# Side-chain changes in a minibinder against a SnoaL-like protein

A loop histidine stood out at the binding site of the target, a SnoaL-like domain-containing protein from Pseudomonadota: both interface helices of the 67-residue starting minibinder reached it. All structures and binding effects described here were computed, and none was measured.

Target sequence: MGAEKMNRAAAECFVAAWCANWCRVDIEAVVAHLADNAEMRSPLALKLTDSPIVTGAENIRAYWQRAYGHVESADLKILNWSWDDTIARLTVWWQLDDTRASEFMDFDDAGRVVRSEAFYGK

Starting binder: SVTKRDLQKLFLRKLDEFSGEAVQAFLTALNTNDPKDIRKAYEILYSNGHYELAELVYRYIKQVEAQ

A model of the two together, with the target as the first chain:
């Protein structure tokens, strides 16, 4: 399953699943969407480690467990999203509690996330 | 009562204000839930002027110790 190139319909399904998985803090379910060599950029990663980039699905799993694994639920809402079929990029505008952010996720030809970065703002 | 979720919410809202030392101590405290680690996080937060989160952490450890 999931060896197909992403399209807008698949991106819509992914956004719904991604939101539900994070609301349950189901880190294993979120990691399941990553390519093995995925890269994730985060300001929190810089403070927890010496790099703002976490490389590799297993390293990202460990980072997410350390950063978020101590709670069992989160109030995450999708405010909007877009899909760019030309570059296989999903952009999501989301809100976690009082914090709004945008995040992009790039997909490989097998439909897995190869790169992501969240941008926080007011 | 104060929950880990309450602590996480405030922590993430003010994330850019915290040093790496404070971030590591706080997340260690929540992940271990060990009174010794929670007290260390409290002390680091308080000494660095993060009084709102420090107050919540203090209330949280009192709940843990009362069990």
């Amino acid at each position: 399953m999931g060896a197909e190139k992403m399209n807008r319909a698949a991106a819509e399904c992914f956004v719904a699943a991604w939101c539900a998985n994070w609301c349950r803090v189901d880190i294993e379910a979120v990691v399941a969407h990553l390519a093995d060599n995925a890269e994730m950029r985060s300001p929190l990663a810089l403070k927890l480690t010496d790099s703002p980039i976490v490389t590799g699905a297993e390293n990202i799993r460990a980072y997410w467990q350390r950063a978020y694994g101590h709670v069992e639920s989160a109030d995450l809402k999708i405010l909007n999203w877009s899909w760019d079929d030309t570059i296989a990029r999903l952009t999501v505008w989301w809100q976690l509690d009082d914090t709004r952010a945008s995040e992009f996720m790039d997909f490989d030809d097998a439909g897995r996330v190869v790169r992501s970065e969240a941008f926080y703002g007011k | 009562s104060v929950t880990k979720r309450d602590l996480q919410k405030l922590f993430l809202r003010k994330l850019d204000e915290f040093s790496g030392e404070a971030v590591q101590a706080f997340l260690t405290a929540l992940n271990t839930n060990d009174p010794k680690d929670i007290r260390k996080a409290y002390e680091i937060l308080y000494s660095n002027g993060h009084y709102e989160l420090a107050e919540l952490v203090y209330r949280y450890i009192k709940q843990v110790e009362a069990q």

That histidine, target H70, lay beside Y68 and V71. The target also presented a helical patch formed by L44, K47 and L48, and an acidic loop carrying D97 and D98. Each candidate made one change to the template, meaning the best design so far, and was compared with it.

## 1. K4->F

Within the binder, the K4->F change greatly decreased predicted affinity for the target. K4, in the first helix, had rested against target H70. With phenylalanine there, the complex could not be modelled reliably, so no new contacts were available to explain the loss. A rigid, nonpolar ring may have been a poor substitute for a flexible, charged chain beside this loop. The template kept K4.

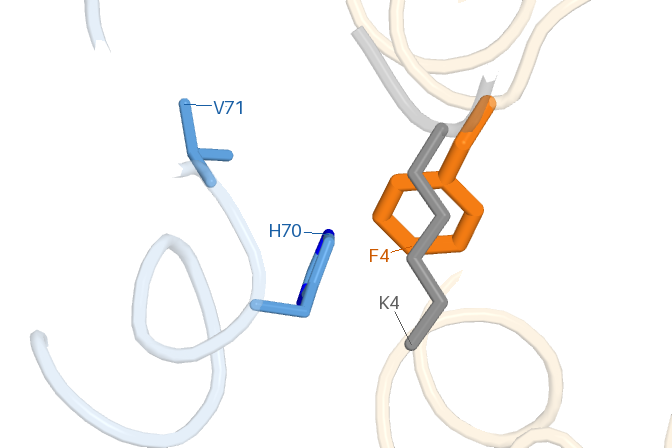
Binder K4->F with target H70 and V71, showing the old side chain in gray, the new one in orange and target residues in blue. Each close-up shows one of several predicted models, with close polar atoms joined by dashes; the description keeps to bonds found in a majority of the models.

## 2. L12->M

Following L12->M, predicted binding was enhanced. Leucine at this first-helix position had leaned on target Y68, whereas methionine lay against target L44 and Y120. Binder L15 also reached Y120, and binder Q8 gained hydrogen bonds to target H70 and the A67 backbone. In exchange, binder R5 left target V71, and binder Q24 lost its hydrogen bond to the target K47 backbone.

Methionine is nonpolar like leucine but unbranched, which probably let it settle more easily between the target's helix and strand. This candidate became the template.

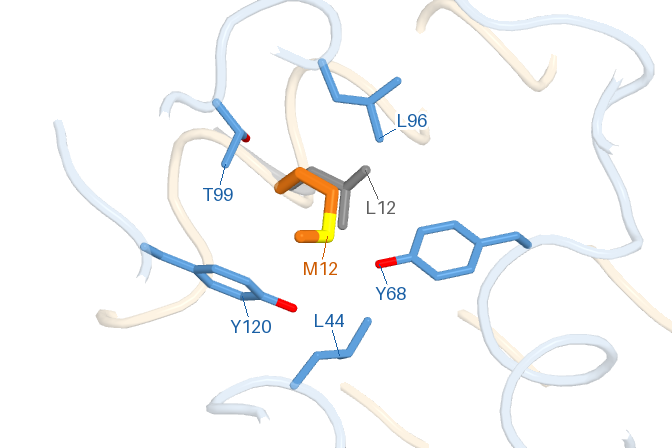
Binder L12->M with target L44, Y68, L96, T99 and Y120.

## 3. R13->Q

Adding R13->Q to the binder was expected to make binding weaker. R13, in the first helix, had lain against target D98 and formed a salt bridge with it. The shorter, neutral glutamine only grazed target D98, T99 and K122, and binder M12 slipped off target L44. Losing a steady hold on the acidic loop was the likely cost. R13 stayed.

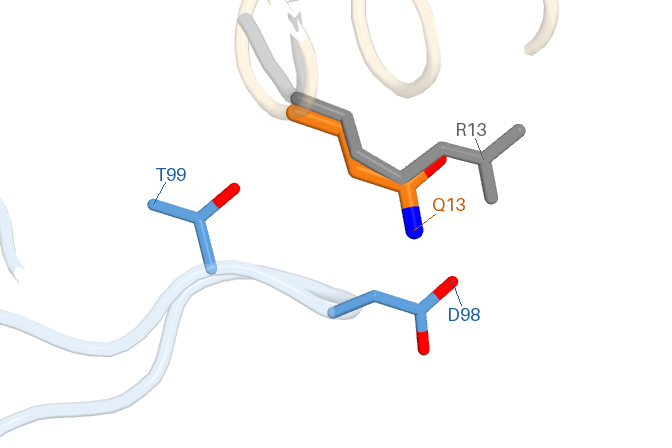
Binder R13->Q with target D98 and T99.

## 4. M12->Y

Once M12->Y was in the sequence, computed affinity was far lower. Tyrosine gave up methionine's contacts with target L44 and Y120, lying instead against Y68 and H70 and hydrogen-bonding to H70 and the A67 backbone. Nearby, binder Q8 switched its backbone partner from target A67 to H70, while binder R5 and K9 lost their packing with target A74 and D97, respectively.

The bulky ring apparently disturbed the seating of the first helix by more than its hydrogen bonds could repay. M12 was retained.

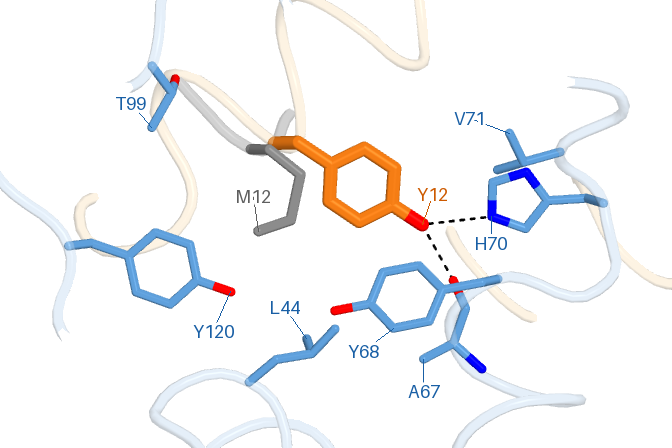
Binder M12->Y with target L44, A67, Y68, H70 and Y120.

## 5. M12->K

The binder with M12->K was predicted to bind much less avidly than the template. No dependable bound arrangement emerged, so lysine's contacts were unknown. Lysine is long and unbranched like methionine, which suggested that the trouble was its charge, costly to bury against target L44 and Y120. The change was discarded.

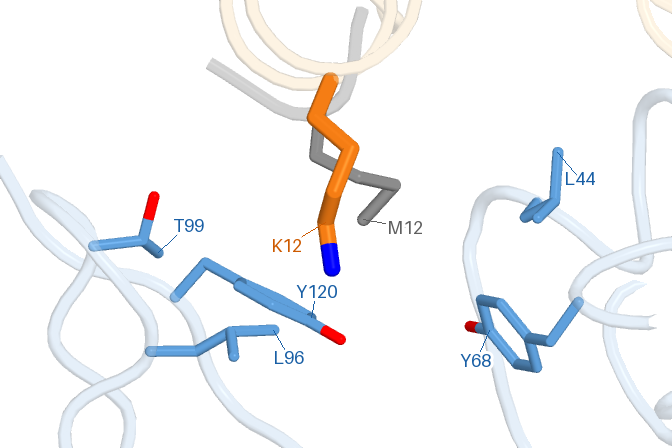
Binder M12->K with target L44, Y68, L96, T99 and Y120.

## 6. Q8->I

Per the model, binding after Q8->I moved sharply downward. Q8, in the first helix, had sat against target H70 and V71 and hydrogen-bonded to H70 and the A67 backbone. The candidate could not be placed on the target with confidence, leaving the cause uncertain. Isoleucine branches next to the backbone and may have had the wrong shape or too little reach for this loop. The template was unchanged.

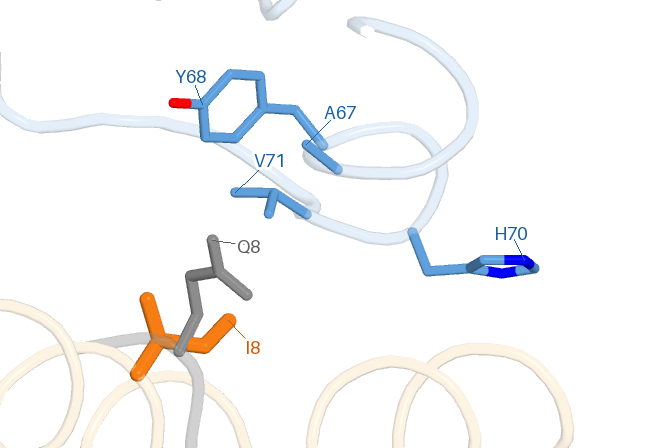
Binder Q8->I with target A67, Y68, H70 and V71.

## 7. R13->H

The R13->H change greatly decreased the binder's modelled affinity. Where arginine had paired with target D98, histidine made no lasting contact. Binder R5, Q8 and M12 also lost contacts with target A74, A67 and L44, respectively, although binder N31 gained a hydrogen bond to the target H70 backbone. Histidine seemed too short to hold the acidic loop, and the rest of the first helix may have loosened as a result. R13 remained.

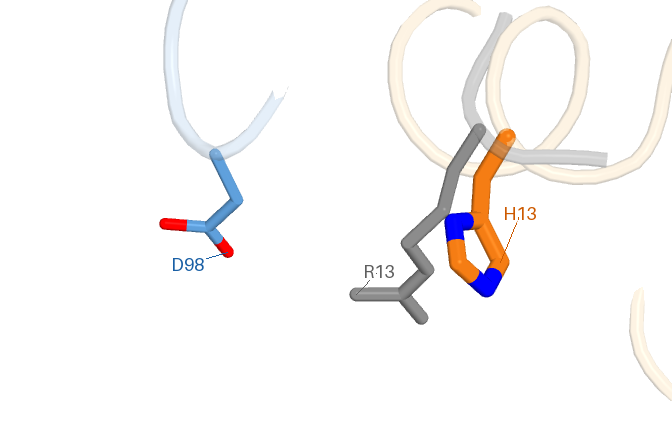
Binder R13->H with target D98.

## 8. R5->W

Following R5->W, predicted binding was strongly reduced. R5, early in the first helix, had formed a salt bridge with target D97, hydrogen-bonded to the S73 backbone and touched A74. Tryptophan replaced this with packing against target V71, A74 and L96.

Binder K9 took up a salt bridge with D97, but binder L15 lost target Y120 and binder Q24 lost target L48. The added nonpolar surface probably could not offset the missing arginine and these distant losses. The template kept R5.

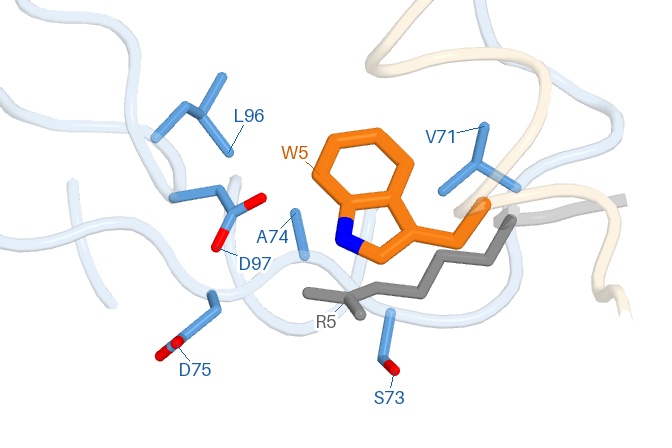
Binder R5->W with target V71, S73, A74, L96 and D97.

## 9. Q24->Y

Adding Q24->Y was predicted to make binding much weaker. Q24, in the second helix, had rested on target L48. Tyrosine lay against target R66 instead, and binder M12 lost contact with target L44. The ring may have been too large for the space beside L48, shifting the binder on the leucine patch. The change was not carried forward.

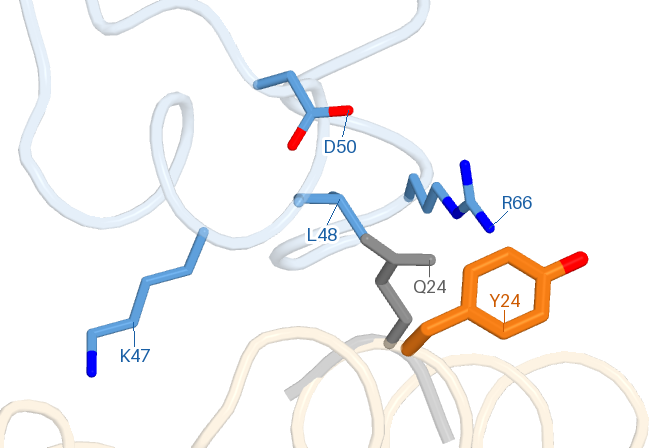
Binder Q24->Y with target K47, L48, D50 and R66.

## 10. L27->A

With L27->A in the sequence, expected affinity was far lower. Leucine had extended from the second helix to target L48 and A67, whereas alanine only brushed L48 and R66. Binder Q24 regained its hydrogen bond to the target K47 backbone, but trimming leucine to a methyl group likely left a gap in the hydrophobic packing that this bond could not make up for. L27 stayed.

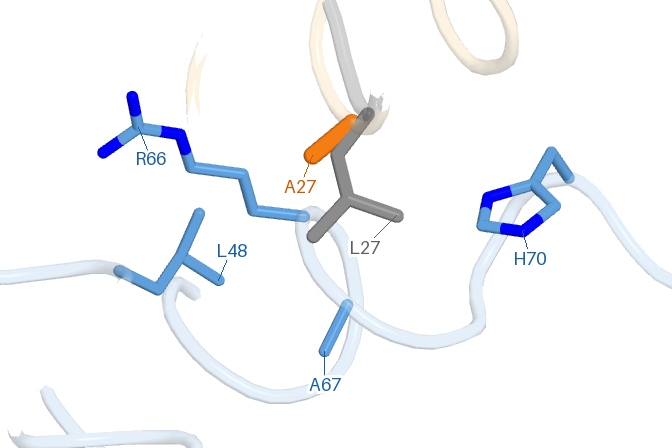
Binder L27->A with target L48, R66, A67 and H70.

## 11. Q8->F

The binder with Q8->F was predicted to bind more avidly than the template. Phenylalanine gave up glutamine's hydrogen bonds, kept the packing with target H70 and V71, and added Y68. Binder L15 reached target P43, while binder R5 left target A74. Binder N31 traded its hydrogen bond with the H70 side chain for packing and a bond to that residue's backbone.

Set beside isoleucine, this result suggested that nonpolar character alone was insufficient and that a flat ring with longer reach suited the target's tyrosine and histidine. The candidate, carrying Q8->F + L12->M, became the template.

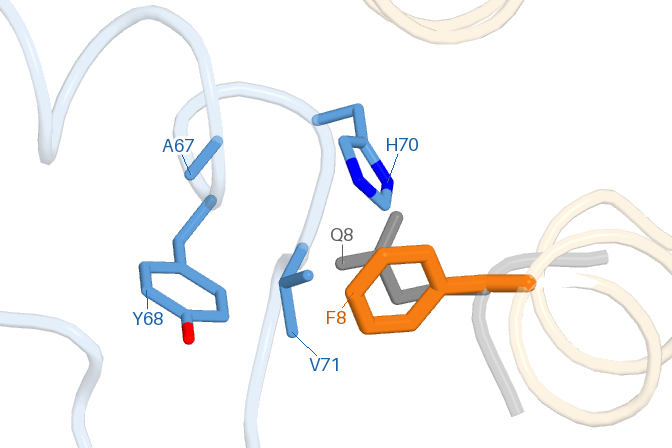
Binder Q8->F with target A67, Y68, H70 and V71.

## 12. N31->H

Per the model, N31->H moved binding downward relative to the template. N31, in the second helix, had touched target H70 and hydrogen-bonded to the R66 and H70 backbones. Histidine made only glancing contact with target Q65 and H70. The compact amide probably met those backbone groups in a geometry that the ring could not reproduce. N31 was retained.

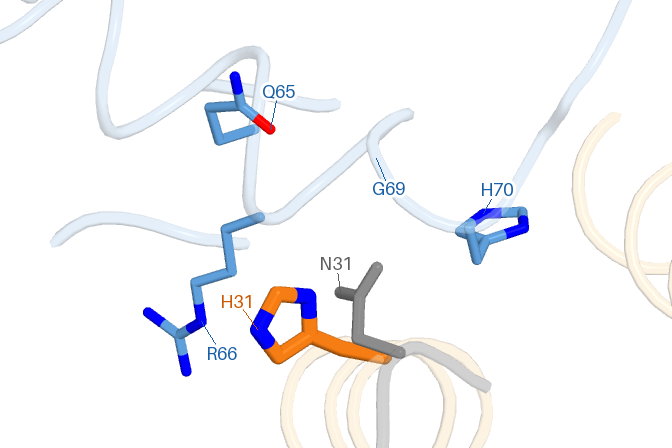
Binder N31->H with target Q65, R66, G69 and H70.

## 13. K9->R

Within the binder, the K9->R change did not appreciably alter predicted affinity. Arginine preserved lysine's contact from the first helix to target D97 and added a salt bridge with D98. That aspartate was already paired with binder R13, which may explain why another positive partner added little. The template kept K9.

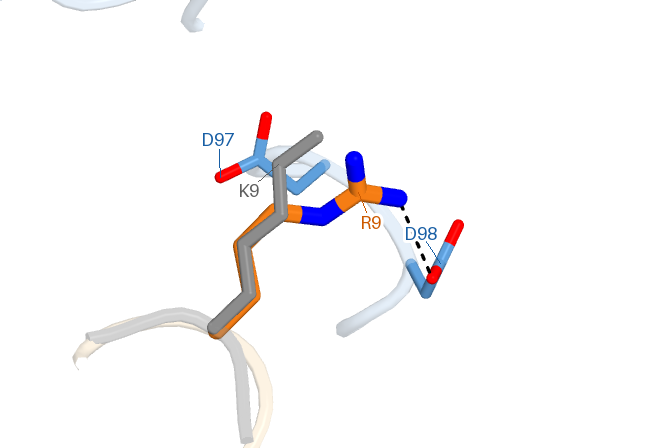
Binder K9->R with target D97 and D98.

## 14. R13->Y

Following R13->Y, computed binding was essentially unaltered. The salt bridge with target D98 disappeared, but tyrosine lay against target D98 and K122 and made a backbone hydrogen bond with K122. Unlike glutamine and histidine, tried on the previous template, it stayed in steady contact. Reach therefore seemed more important here than charge itself. With no clear gain, R13 stayed.

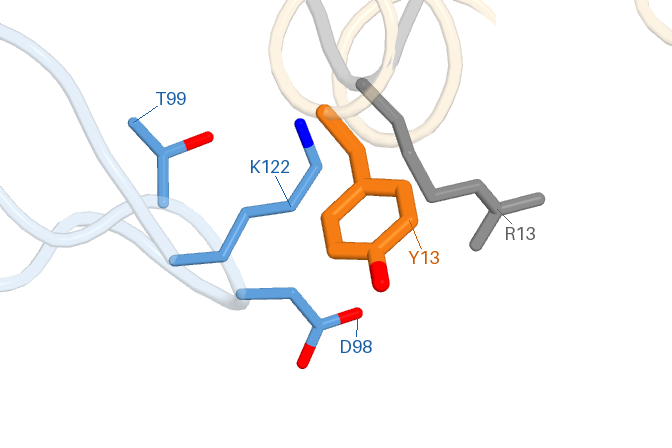
Binder R13->Y with target D98, T99 and K122.

## 15. R5->M

Adding R5->M was expected to weaken binding. Methionine could not keep arginine's salt bridge with target D97 and only skimmed target V71 and S73. As in the tryptophan candidate, binder K9 paired with D97 instead, yet predicted binding still fell. Both results pointed to a preference for a long, positive side chain at binder position 5. R5 remained.

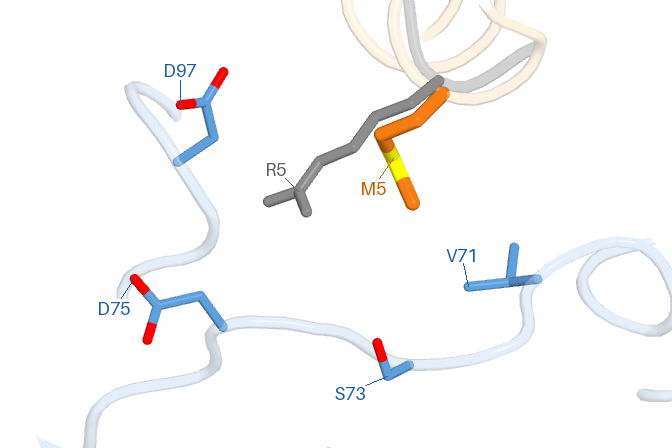
Binder R5->M with target V71, S73, D75 and D97.

## 16. Q24->V

Once Q24->V was in the sequence, modelled affinity was about the same. In this template, glutamine had touched target L48 and hydrogen-bonded to its backbone, while valine scarcely reached target L48 or R66. Those glutamine contacts thus appeared dispensable, which supported bulk as the earlier problem with tyrosine. The template kept Q24.

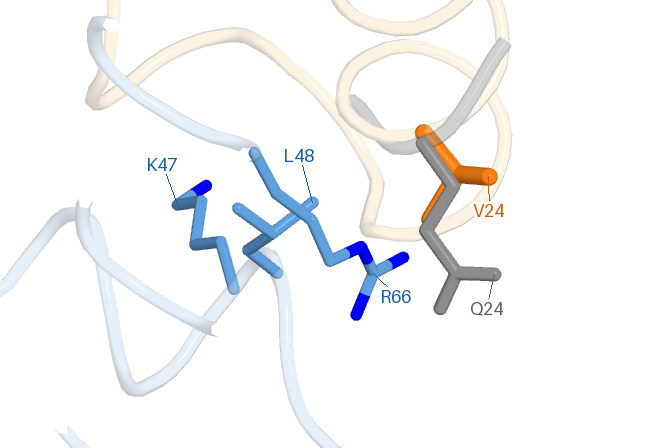
Binder Q24->V with target K47, L48 and R66.

## 17. D16->E

The binder with D16->E was predicted to bind about as avidly as the template. At this position late in the first helix, aspartate and glutamate each made a backbone hydrogen bond with target K47. Lengthening the side chain while keeping its charge presumably mattered little to a main-chain contact. D16 stayed.

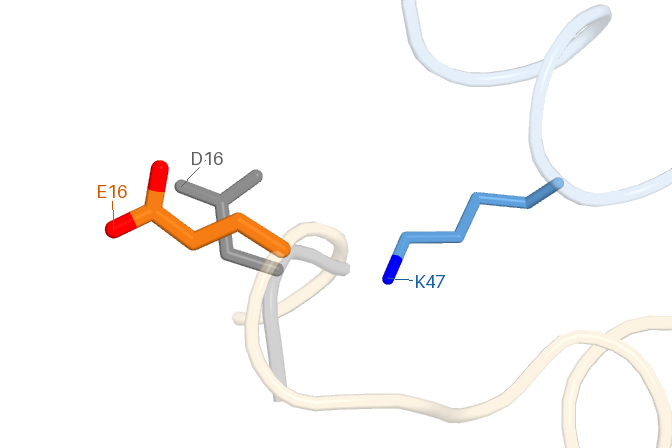
Binder D16->E with target K47.

## 18. L15->V

In the model, binding after L15->V moved downward. L15, in the first helix, had nestled among target P43, L44, K47 and Y120 and made a backbone hydrogen bond with K47. Valine kept only the packing with L44 and Y120. The shorter side chain probably underfilled this patch, and valine's weaker tendency to form helices may have contributed. L15 was retained.

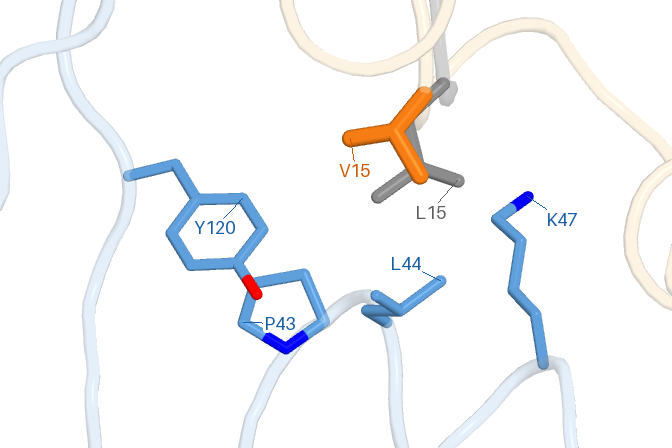
Binder L15->V with target P43, L44, K47 and Y120.

## The final template and what the target favored

The best design in the series carried Q8->F + L12->M. Its predicted binding was far better than that of the starting binder, and its interface was modelled with confidence.

Final binder: SVTKRDLFKLFMRKLDEFSGEAVQAFLTALNTNDPKDIRKAYEILYSNGHYELAELVYRYIKQVEAQ

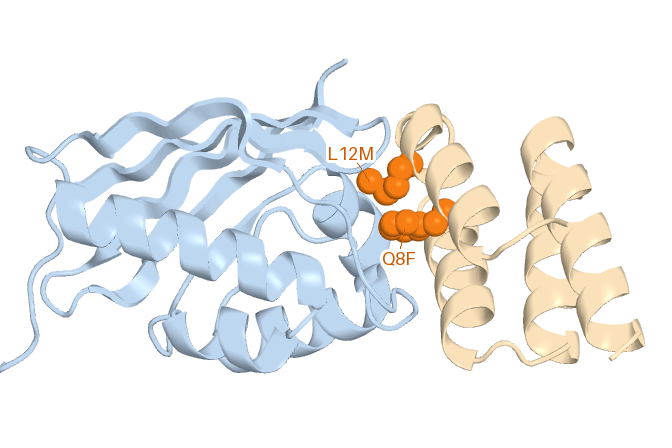
The whole final complex, with the target in pale blue, the binder in pale orange and the side chains that differ from the start as orange spheres.

The predictions favored a closely fitted nonpolar center on the binder: an aromatic ring at position 8 against target Y68, H70 and V71, and a flexible, uncharged methionine at 12 against target L44 and Y120. Leucine suited binder position 15, among target P43, L44, K47 and Y120, and position 27, on target L48. Binder F11, F18, V23 and L30 also made contacts but were not varied.

Around that center, they favored arginine at binder position 5 for target D97, a small amide at 31 for the target R66 and H70 backbones, and a far-reaching side chain at 13, either arginine or tyrosine, for target D98. Arginine at binder position 9, glutamate at 16 and valine at 24 were tolerated without clear benefit.

On the binder, the predictions disfavored phenylalanine at 4, nonpolar replacements at 5, isoleucine at 8, lysine at 12, tyrosine at 12 or 24, histidine at 31, and shorter side chains that lost touch with the target at 13, 15 or 27.